# Shaping a minibinder against a ribonuclease P protein

The target is the protein component of ribonuclease P, the enzyme that trims the 5′ end of precursor tRNAs, from a Bdellovibrionales bacterium.

Target sequence: MAHGNQSSGSRRDESLGPQRRIKRRQDFLRIQQGGRKARSRHLLLAMALPREAEQAESRLGITVTRKIDKRAARRNTFKRRIREHYRRLRSRLQQPTDIVVIALAGATELGFEELGRELKGVLRKAKLL

The starting binder has 89 residues: MSEPVEVTLEDLLVIIEAIVEGLLADGNYRLPLSNGESVTVSLARIETESGPKAAVFFRGKGRSKEFEASAEMTEEELERKYQEFLASL

Computed backbone of the complex, before any changes:
């Protein structure tokens, strides 16, 4: 059966515009039960809750928005450096978990080694190492 | 016990963009208040007629306020929404 797709017929909440309502109360509760987060000075780490048994390994997402750095080459360099450090740390992670690393202000200005130290630190804060 | 991570409005703007783009899961955050309390912010990706957006919920002191944010939301717009919520407390 389709899992978590559309909820039938319950999108007629009138308190906000017709397309602005979060879909279901269940979705709102899920937001409140979302996975853990941790931060360092320049990084936000978000972890999804472990998915059902079909997840075999941690997946990595990396977000650095134009609001952090308008220069695409700089954003791409940040992503590559995070991937490189993450690759070195992957075998030490405690459990498969989807991880998103989000750059905060100043993150694209960090040197390679400092970025790695912050990434390792925030992973430890999240108890993934 | 485990509280949402504390962020600034600048951080929140970046997080909203990431949620709209499908690069970050729905989640909760905290915006600090000067009196040591905080406003809880819940964010969820939604599909609208004009494309994906984030539903933003501010909560504090028994009050709540909801609005939609696009990836193009400016810091000034977010600040205005936040100050409107604070004034309602």
């Amino acid at each position: 059966m389709a899992h978590g797709n559309q909820s039938s017929g319950s999108r007629r909440d009138e308190s906000l515009g017709p397309q602005r309502r979060i879909k279901r109360r269940q979705d709102f509760l899920r937001i409140q039960q979302g996975g853990r987060k941790a931060r360092s000075r320049h990084l936000l780490l978000a972890m999804a809750l472990p998915r059902e048994a079909e997840q075999a390994e941690s997946r990595l997402g990396i977000t650095v928005t134009r609001k952090i750095d308008k220069r695409a080459a700089r954003r791409n360099t940040f992503k590559r450096r995070i991937r490189e450090h993450y690759r070195r740390l992957r075998s030490r992670l405690q459990q498969p978990t989807d991880i998103v690393v989000i750059a905060l202000a100043g993150a694209t200005e960090l040197g390679f080694e400092e970025l790695g130290r912050e990434l390792k630190g925030v992973l430890r804060k999240a108890k993934l190492l | 016990m485990s509280e949402p991570v504390e962020v600034t409005l600048e951080d929140l703007l970046v997080i909203i963009e990431a949620i709209v783009e499908g690069l970050l899961a729905d989640g909760n955050y905290r915006l600090p208040l000067s009196n040591g309390e905080s406003v809880t912010v819940s964010l969820a990706r939604i599909e609208t007629e004009s494309g994906p957006k984030a539903a933003v919920f501010f909560r504090g002191k028994g009050r709540s306020k909801e609005f939609e944010a696009s990836a193009e939301m400016t810091e000034e717009e977010l600040e205005r929404k936040y100050q409107e919520f604070l004034a309602s407390l």

The target's site spans a helix bearing D27, R30 and I31, strands bearing K37, R39, L44, T63 and I102, and loops that include T65, K67, I68 and L104. All structures and effects described here come from computation, and none from experiment. Each design is made from and compared with the baseline, the best design so far.

## The binder's sheet and connecting loops

Replacing L with V at position 43, in the binder's second strand, does essentially nothing to predicted binding. Both hydrophobic side chains only graze target I31, so there is little to lose by shortening this one. Elsewhere, binder A44 meets target D27 and binder E68 pairs with target R24, without evident benefit. The baseline stays.

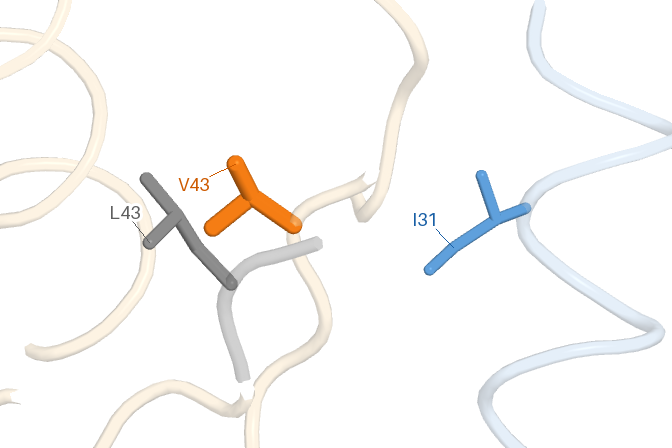
L to V at binder position 43 beside target I31, with the old side chain gray, the new one orange and target residues blue. These views use one predicted model apiece and draw its polar contacts as dashes; some don't hold up in repeat predictions, and the text doesn't count them.

Relative to the baseline, E to D at position 68 together with M to R at position 73 makes a poorer predicted binder. In the fourth strand, binder E68 only brushes target R20, whereas D68 forms a salt bridge with target R24. Loop position 73 has little contact with target K67 either way, and the binder settles differently. An arginine near that lysine may be unfavorable, but the replacements cannot be judged separately. Both are dropped.

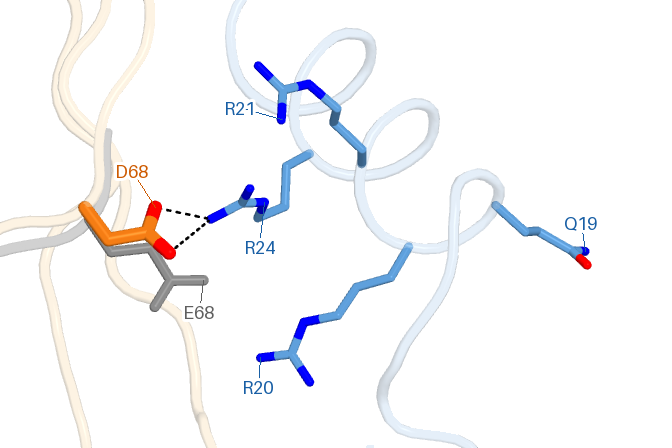
E to D at binder position 68, with target Q19, R20, R21 and R24.

The binder with L to Q at position 23 should bind more avidly than the baseline. The leucine in this binder loop hardly reaches target T63 and V100, while glutamine rests against T63 and hydrogen bonds to it. A polar residue plausibly suits a spot beside a threonine better than a hydrocarbon that finds little to cover. This design becomes the baseline.

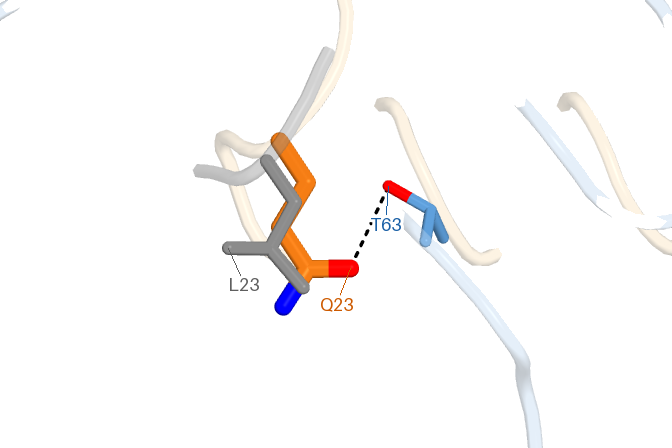
L to Q at binder position 23, with target T63.

Here is what G to H at position 27 does in the model: it lowers affinity sharply. The glycine, in the first strand, lies lightly against target I31 and K37. Histidine leans on K37, but the binder moves. Its Y29 gains target L44, while its S42 and A44 lose target I31 and its R59 loses target F28. The ring may be too bulky here, or the backbone may need glycine's flexibility. G27 stays.

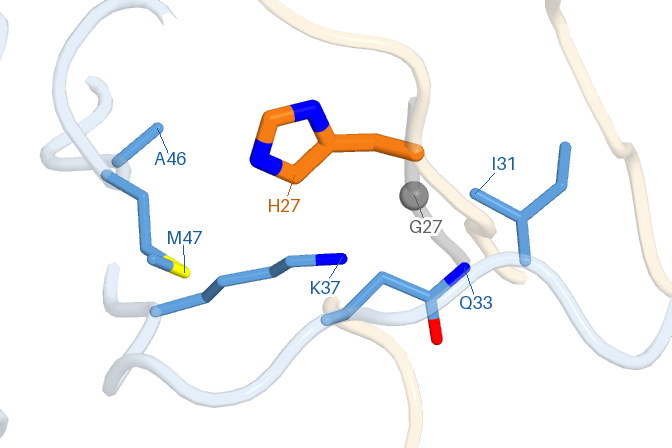
G to H at binder position 27, with target I31, Q33, K37, A46 and M47.

Replacing F with M at position 57, in the third strand, leaves predicted binding about where it is. Methionine lies against target F28 as phenylalanine does, suggesting that either greasy side chain serves. The binder repositions, losing the salt bridge from its D26 to target R30 and the contacts of its S42 and A44 with target I31. Lost contacts evidently do not always carry a cost. The baseline is unchanged.

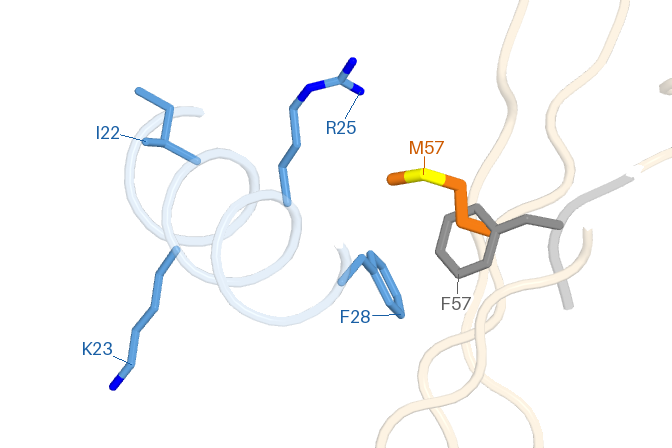
F to M at binder position 57, with target I22, K23, R25 and F28.

A to M at position 25 yields a poorer predicted binder than the baseline. Neither side chain at this loop position keeps hold of the target, although the binder moves and its Y29 picks up target L44. The contacts do not explain the decline, and alanine is kept.

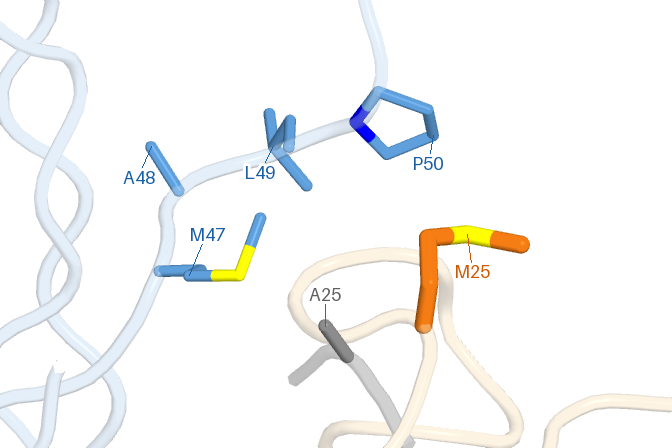
A to M at binder position 25, with target M47, A48, L49 and P50.

The binder with Y to W at position 29 and R to Y at position 59 should bind less avidly than the baseline. In the first strand, tryptophan keeps tyrosine's contact with target K37 and adds target L44. In the third, Y59 gives up arginine's contact with target F28. The binder reseats, bringing its V14, L24 and E68 against target I102, A46 and L16, respectively. The added contacts do not ensure a better fit, and neither replacement can be singled out. Both are discarded.

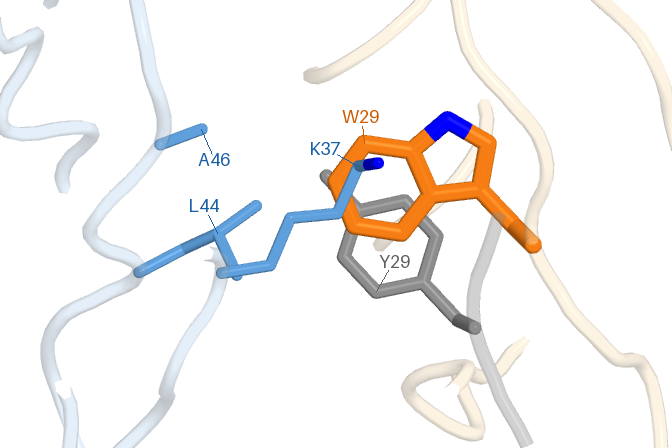
Y to W at binder position 29, with target K37, L44 and A46.

## The binder's helix at target K67 and R39

L to A at position 13 raises predicted affinity. Leucine presses its side chain against target K67, whereas alanine hydrogen bonds to K67 through its backbone, as binder M73 now does too. The smaller side chain may give the lysine room to reach these backbone groups. The gain comes even though binder E17 loses its salt bridge to K67, binder N28 leaves target I31 and binder R59 leaves target F28. This design is the new baseline.

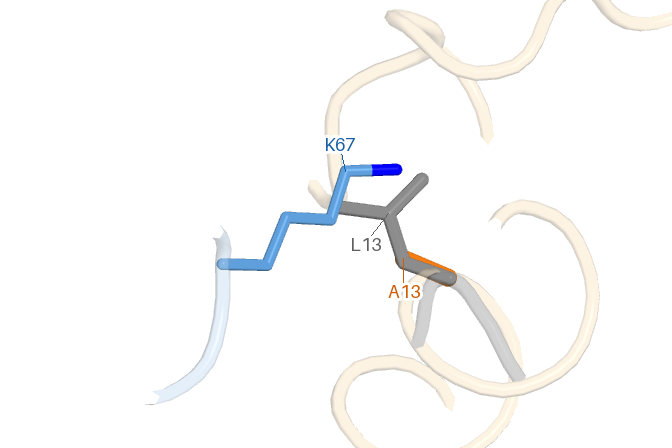
L to A at binder position 13, with target K67.

Replacing D with Q at position 11 reduces predicted binding. Aspartate forms a salt bridge with target R39 and sits against target L104, and neutral glutamine keeps only the L104 contact. Around target K67, binder V14 gains a contact and E17 regains its salt bridge, while A13 loses its backbone bond. The missing charge pair with R39 is the likeliest cause, and D11 stays.

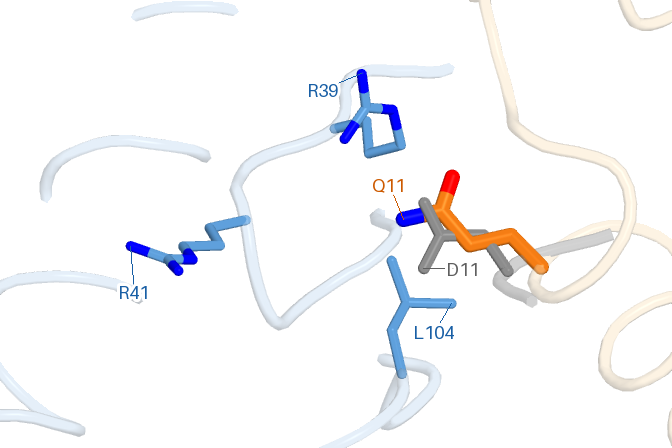
D to Q at binder position 11, with target R39, R41 and L104.

## The binder's second and fourth strands

Relative to the baseline, A to L at position 44 together with E to N at position 68 makes a better predicted binder. Leucine touches target D27 and I31, as alanine does, and may cover them more fully. Position 68 has no lasting contact before or after, and binder V5 gains target A38. Better hydrophobic contact is a reasonable guess, but neither replacement is tested alone, so the credit belongs to the pair. Both enter the baseline.

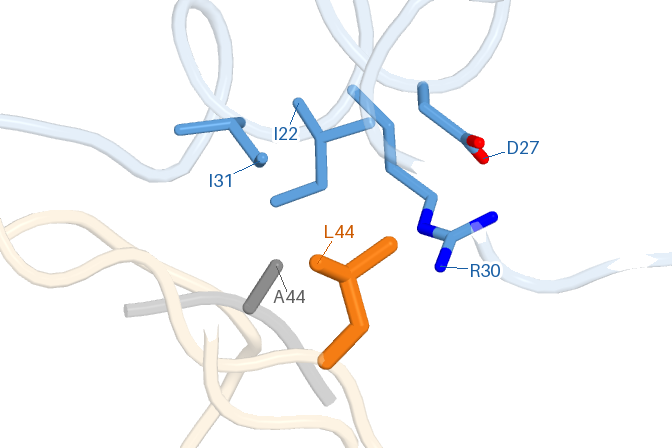
A to L at binder position 44, with target I22, D27, R30 and I31.

## The binder's helix and the loop after its second strand

The binder with E to D at position 17 should bind less avidly than the baseline. From the helix, glutamate lies along target T65 and K67, hydrogen bonding to T65 and to the backbone of K67. Aspartate touches K67 and forms a salt bridge with it, but loses T65 and the backbone bond as the binder moves. Being one carbon shorter, it probably cannot reach the same partners. E17 is kept.

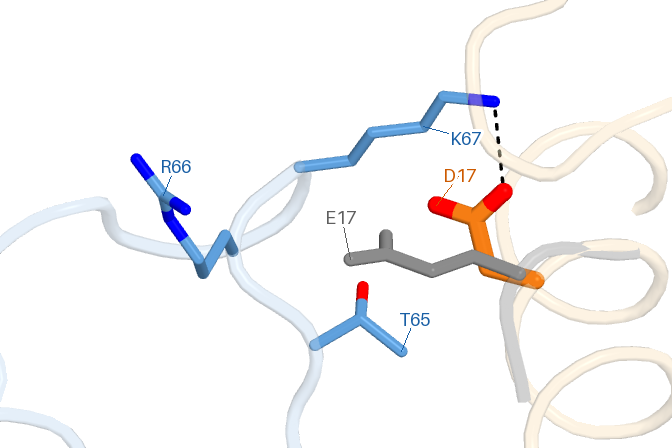
E to D at binder position 17, with target T65, R66 and K67.

E to W at position 49 keeps predicted affinity about the same. Glutamate in this binder loop skims target S15 and L16, and tryptophan merely skims target R11. A large ring seems to offer little at the fringe of the interface, and the baseline stands.

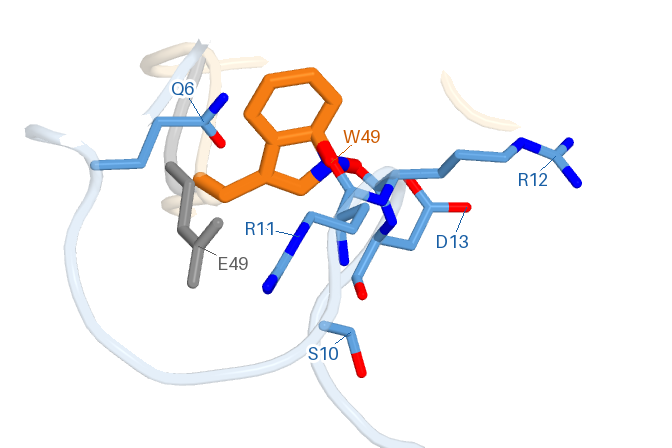
E to W at binder position 49, the old binder laid onto the new pose, with target Q6, S10, R11, R12 and D13.

Replacing E with Q at position 17 reduces predicted binding. Glutamine has glutamate's length and still lies along target T65 and K67, but the hydrogen bonds disappear. The binder adjusts, and its A13 comes against K67. Taken with the aspartate result, this suggests that the position needs both reach and a carboxylate, a strong hydrogen bond acceptor. Glutamate stays.

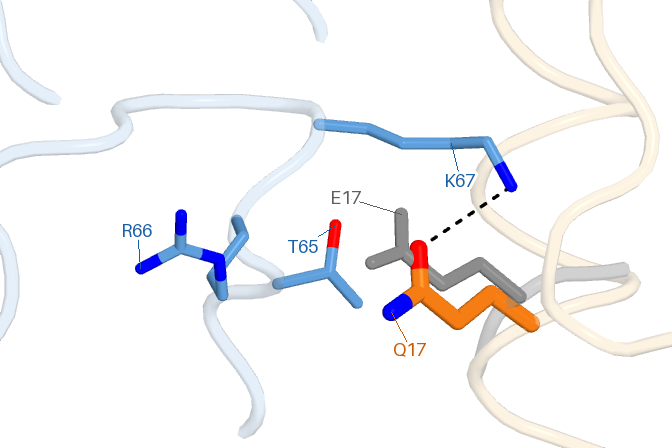
E to Q at binder position 17, with target T65, R66 and K67.

D to W at position 11 makes a far poorer predicted binder than the baseline. Aspartate pairs with target R39 beside target L104, but with tryptophan the binder cannot be placed reliably, so no new contacts can be described. Like glutamine, tryptophan removes the charge, and its bulk may account for the larger penalty. It is not adopted.

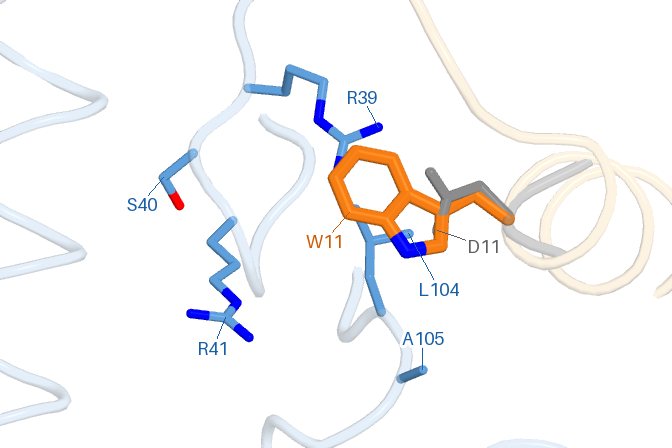
D to W at binder position 11, the variant laid onto the earlier design's pose, with target R39, S40, R41, L104 and A105.

The binder with T to N at position 48 should bind about as avidly as the baseline. Threonine in this loop only just reaches target S15, and asparagine has no consistent partner. The binder moves, but exchanging small polar residues this far out appears to matter little. T48 remains.

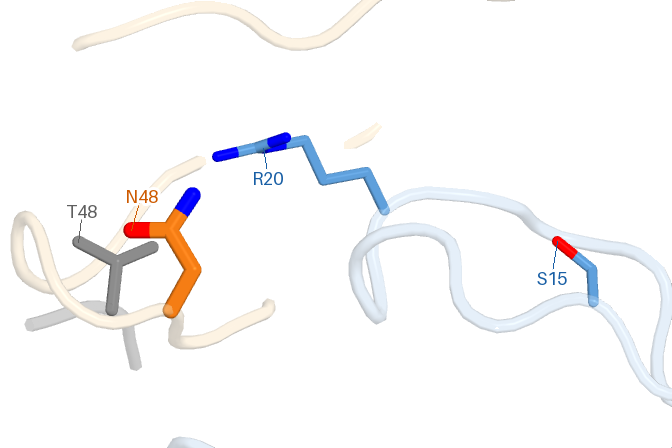
T to N at binder position 48, with target S15 and R20.

## The strands facing target K37 and I31

Y to D at position 29 together with L to K at position 44 lowers predicted affinity greatly. Aspartate trades tyrosine's close contact with target K37 for a salt bridge, while lysine loses leucine's hold on target D27 and I31. As the binder rearranges, its A13 meets target K67, the backbone of its N28 bonds to target K37, and its V5 leaves target A38. The new charges probably cannot repay the lost nonpolar contact, though the blame cannot be divided. Neither replacement is kept.

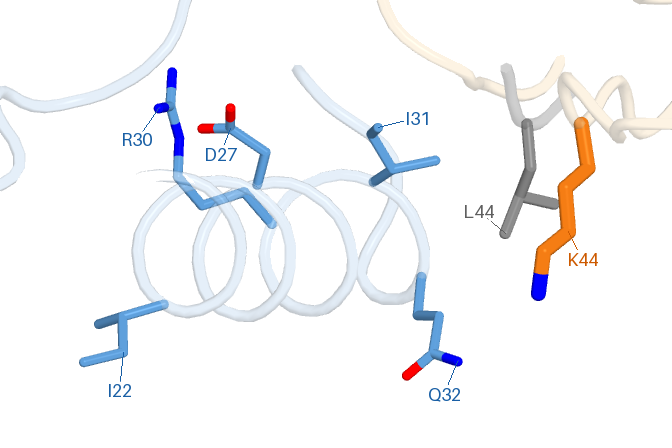
L to K at binder position 44, with target I22, D27, R30, I31 and Q32.

## The whole interface

The best design carries L to A at position 13, L to Q at 23, A to L at 44 and E to N at 68. It is predicted to bind far better than the start, with a confidently modelled interface.

Final sequence: MSEPVEVTLEDLAVIIEAIVEGQLADGNYRLPLSNGESVTVSLLRIETESGPKAAVFFRGKGRSKEFNASAEMTEEELERKYQEFLASL

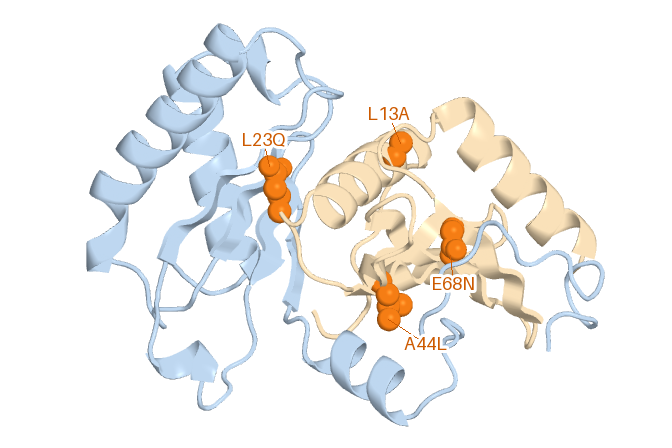
The final complex, with the target pale blue, the binder pale orange and side chains that differ from the start as orange spheres.

The predictions favor acidic side chains in precise places on the binder's helix: D11 against target R39, and E17 reaching target T65 and the backbone of K67. They favor a small residue at binder position 13, whose backbone bonds to K67, and glutamine at 23, which rests on target T63 and in the final model bonds to it through the backbone.

Binder V14, I15 and L24 supply hydrophobic contact with target I68, L44 and I102, respectively, and binder V5 and Y29 lie against target K37. Binder L44 covers target D27 and I31, though it is favored only as a pair with N68. The tested replacements at binder positions 43, 48, 49 and 57 make little difference.

The predictions argue against bulk at binder positions 25 and 27, against removing the charge at 11 or 17, against shortening 17, and against placing charges at 29 and 44 together. Although this site is rich in lysine and arginine, a new salt bridge is no guarantee of better predicted binding, especially when it displaces hydrogen bonds or close nonpolar contact.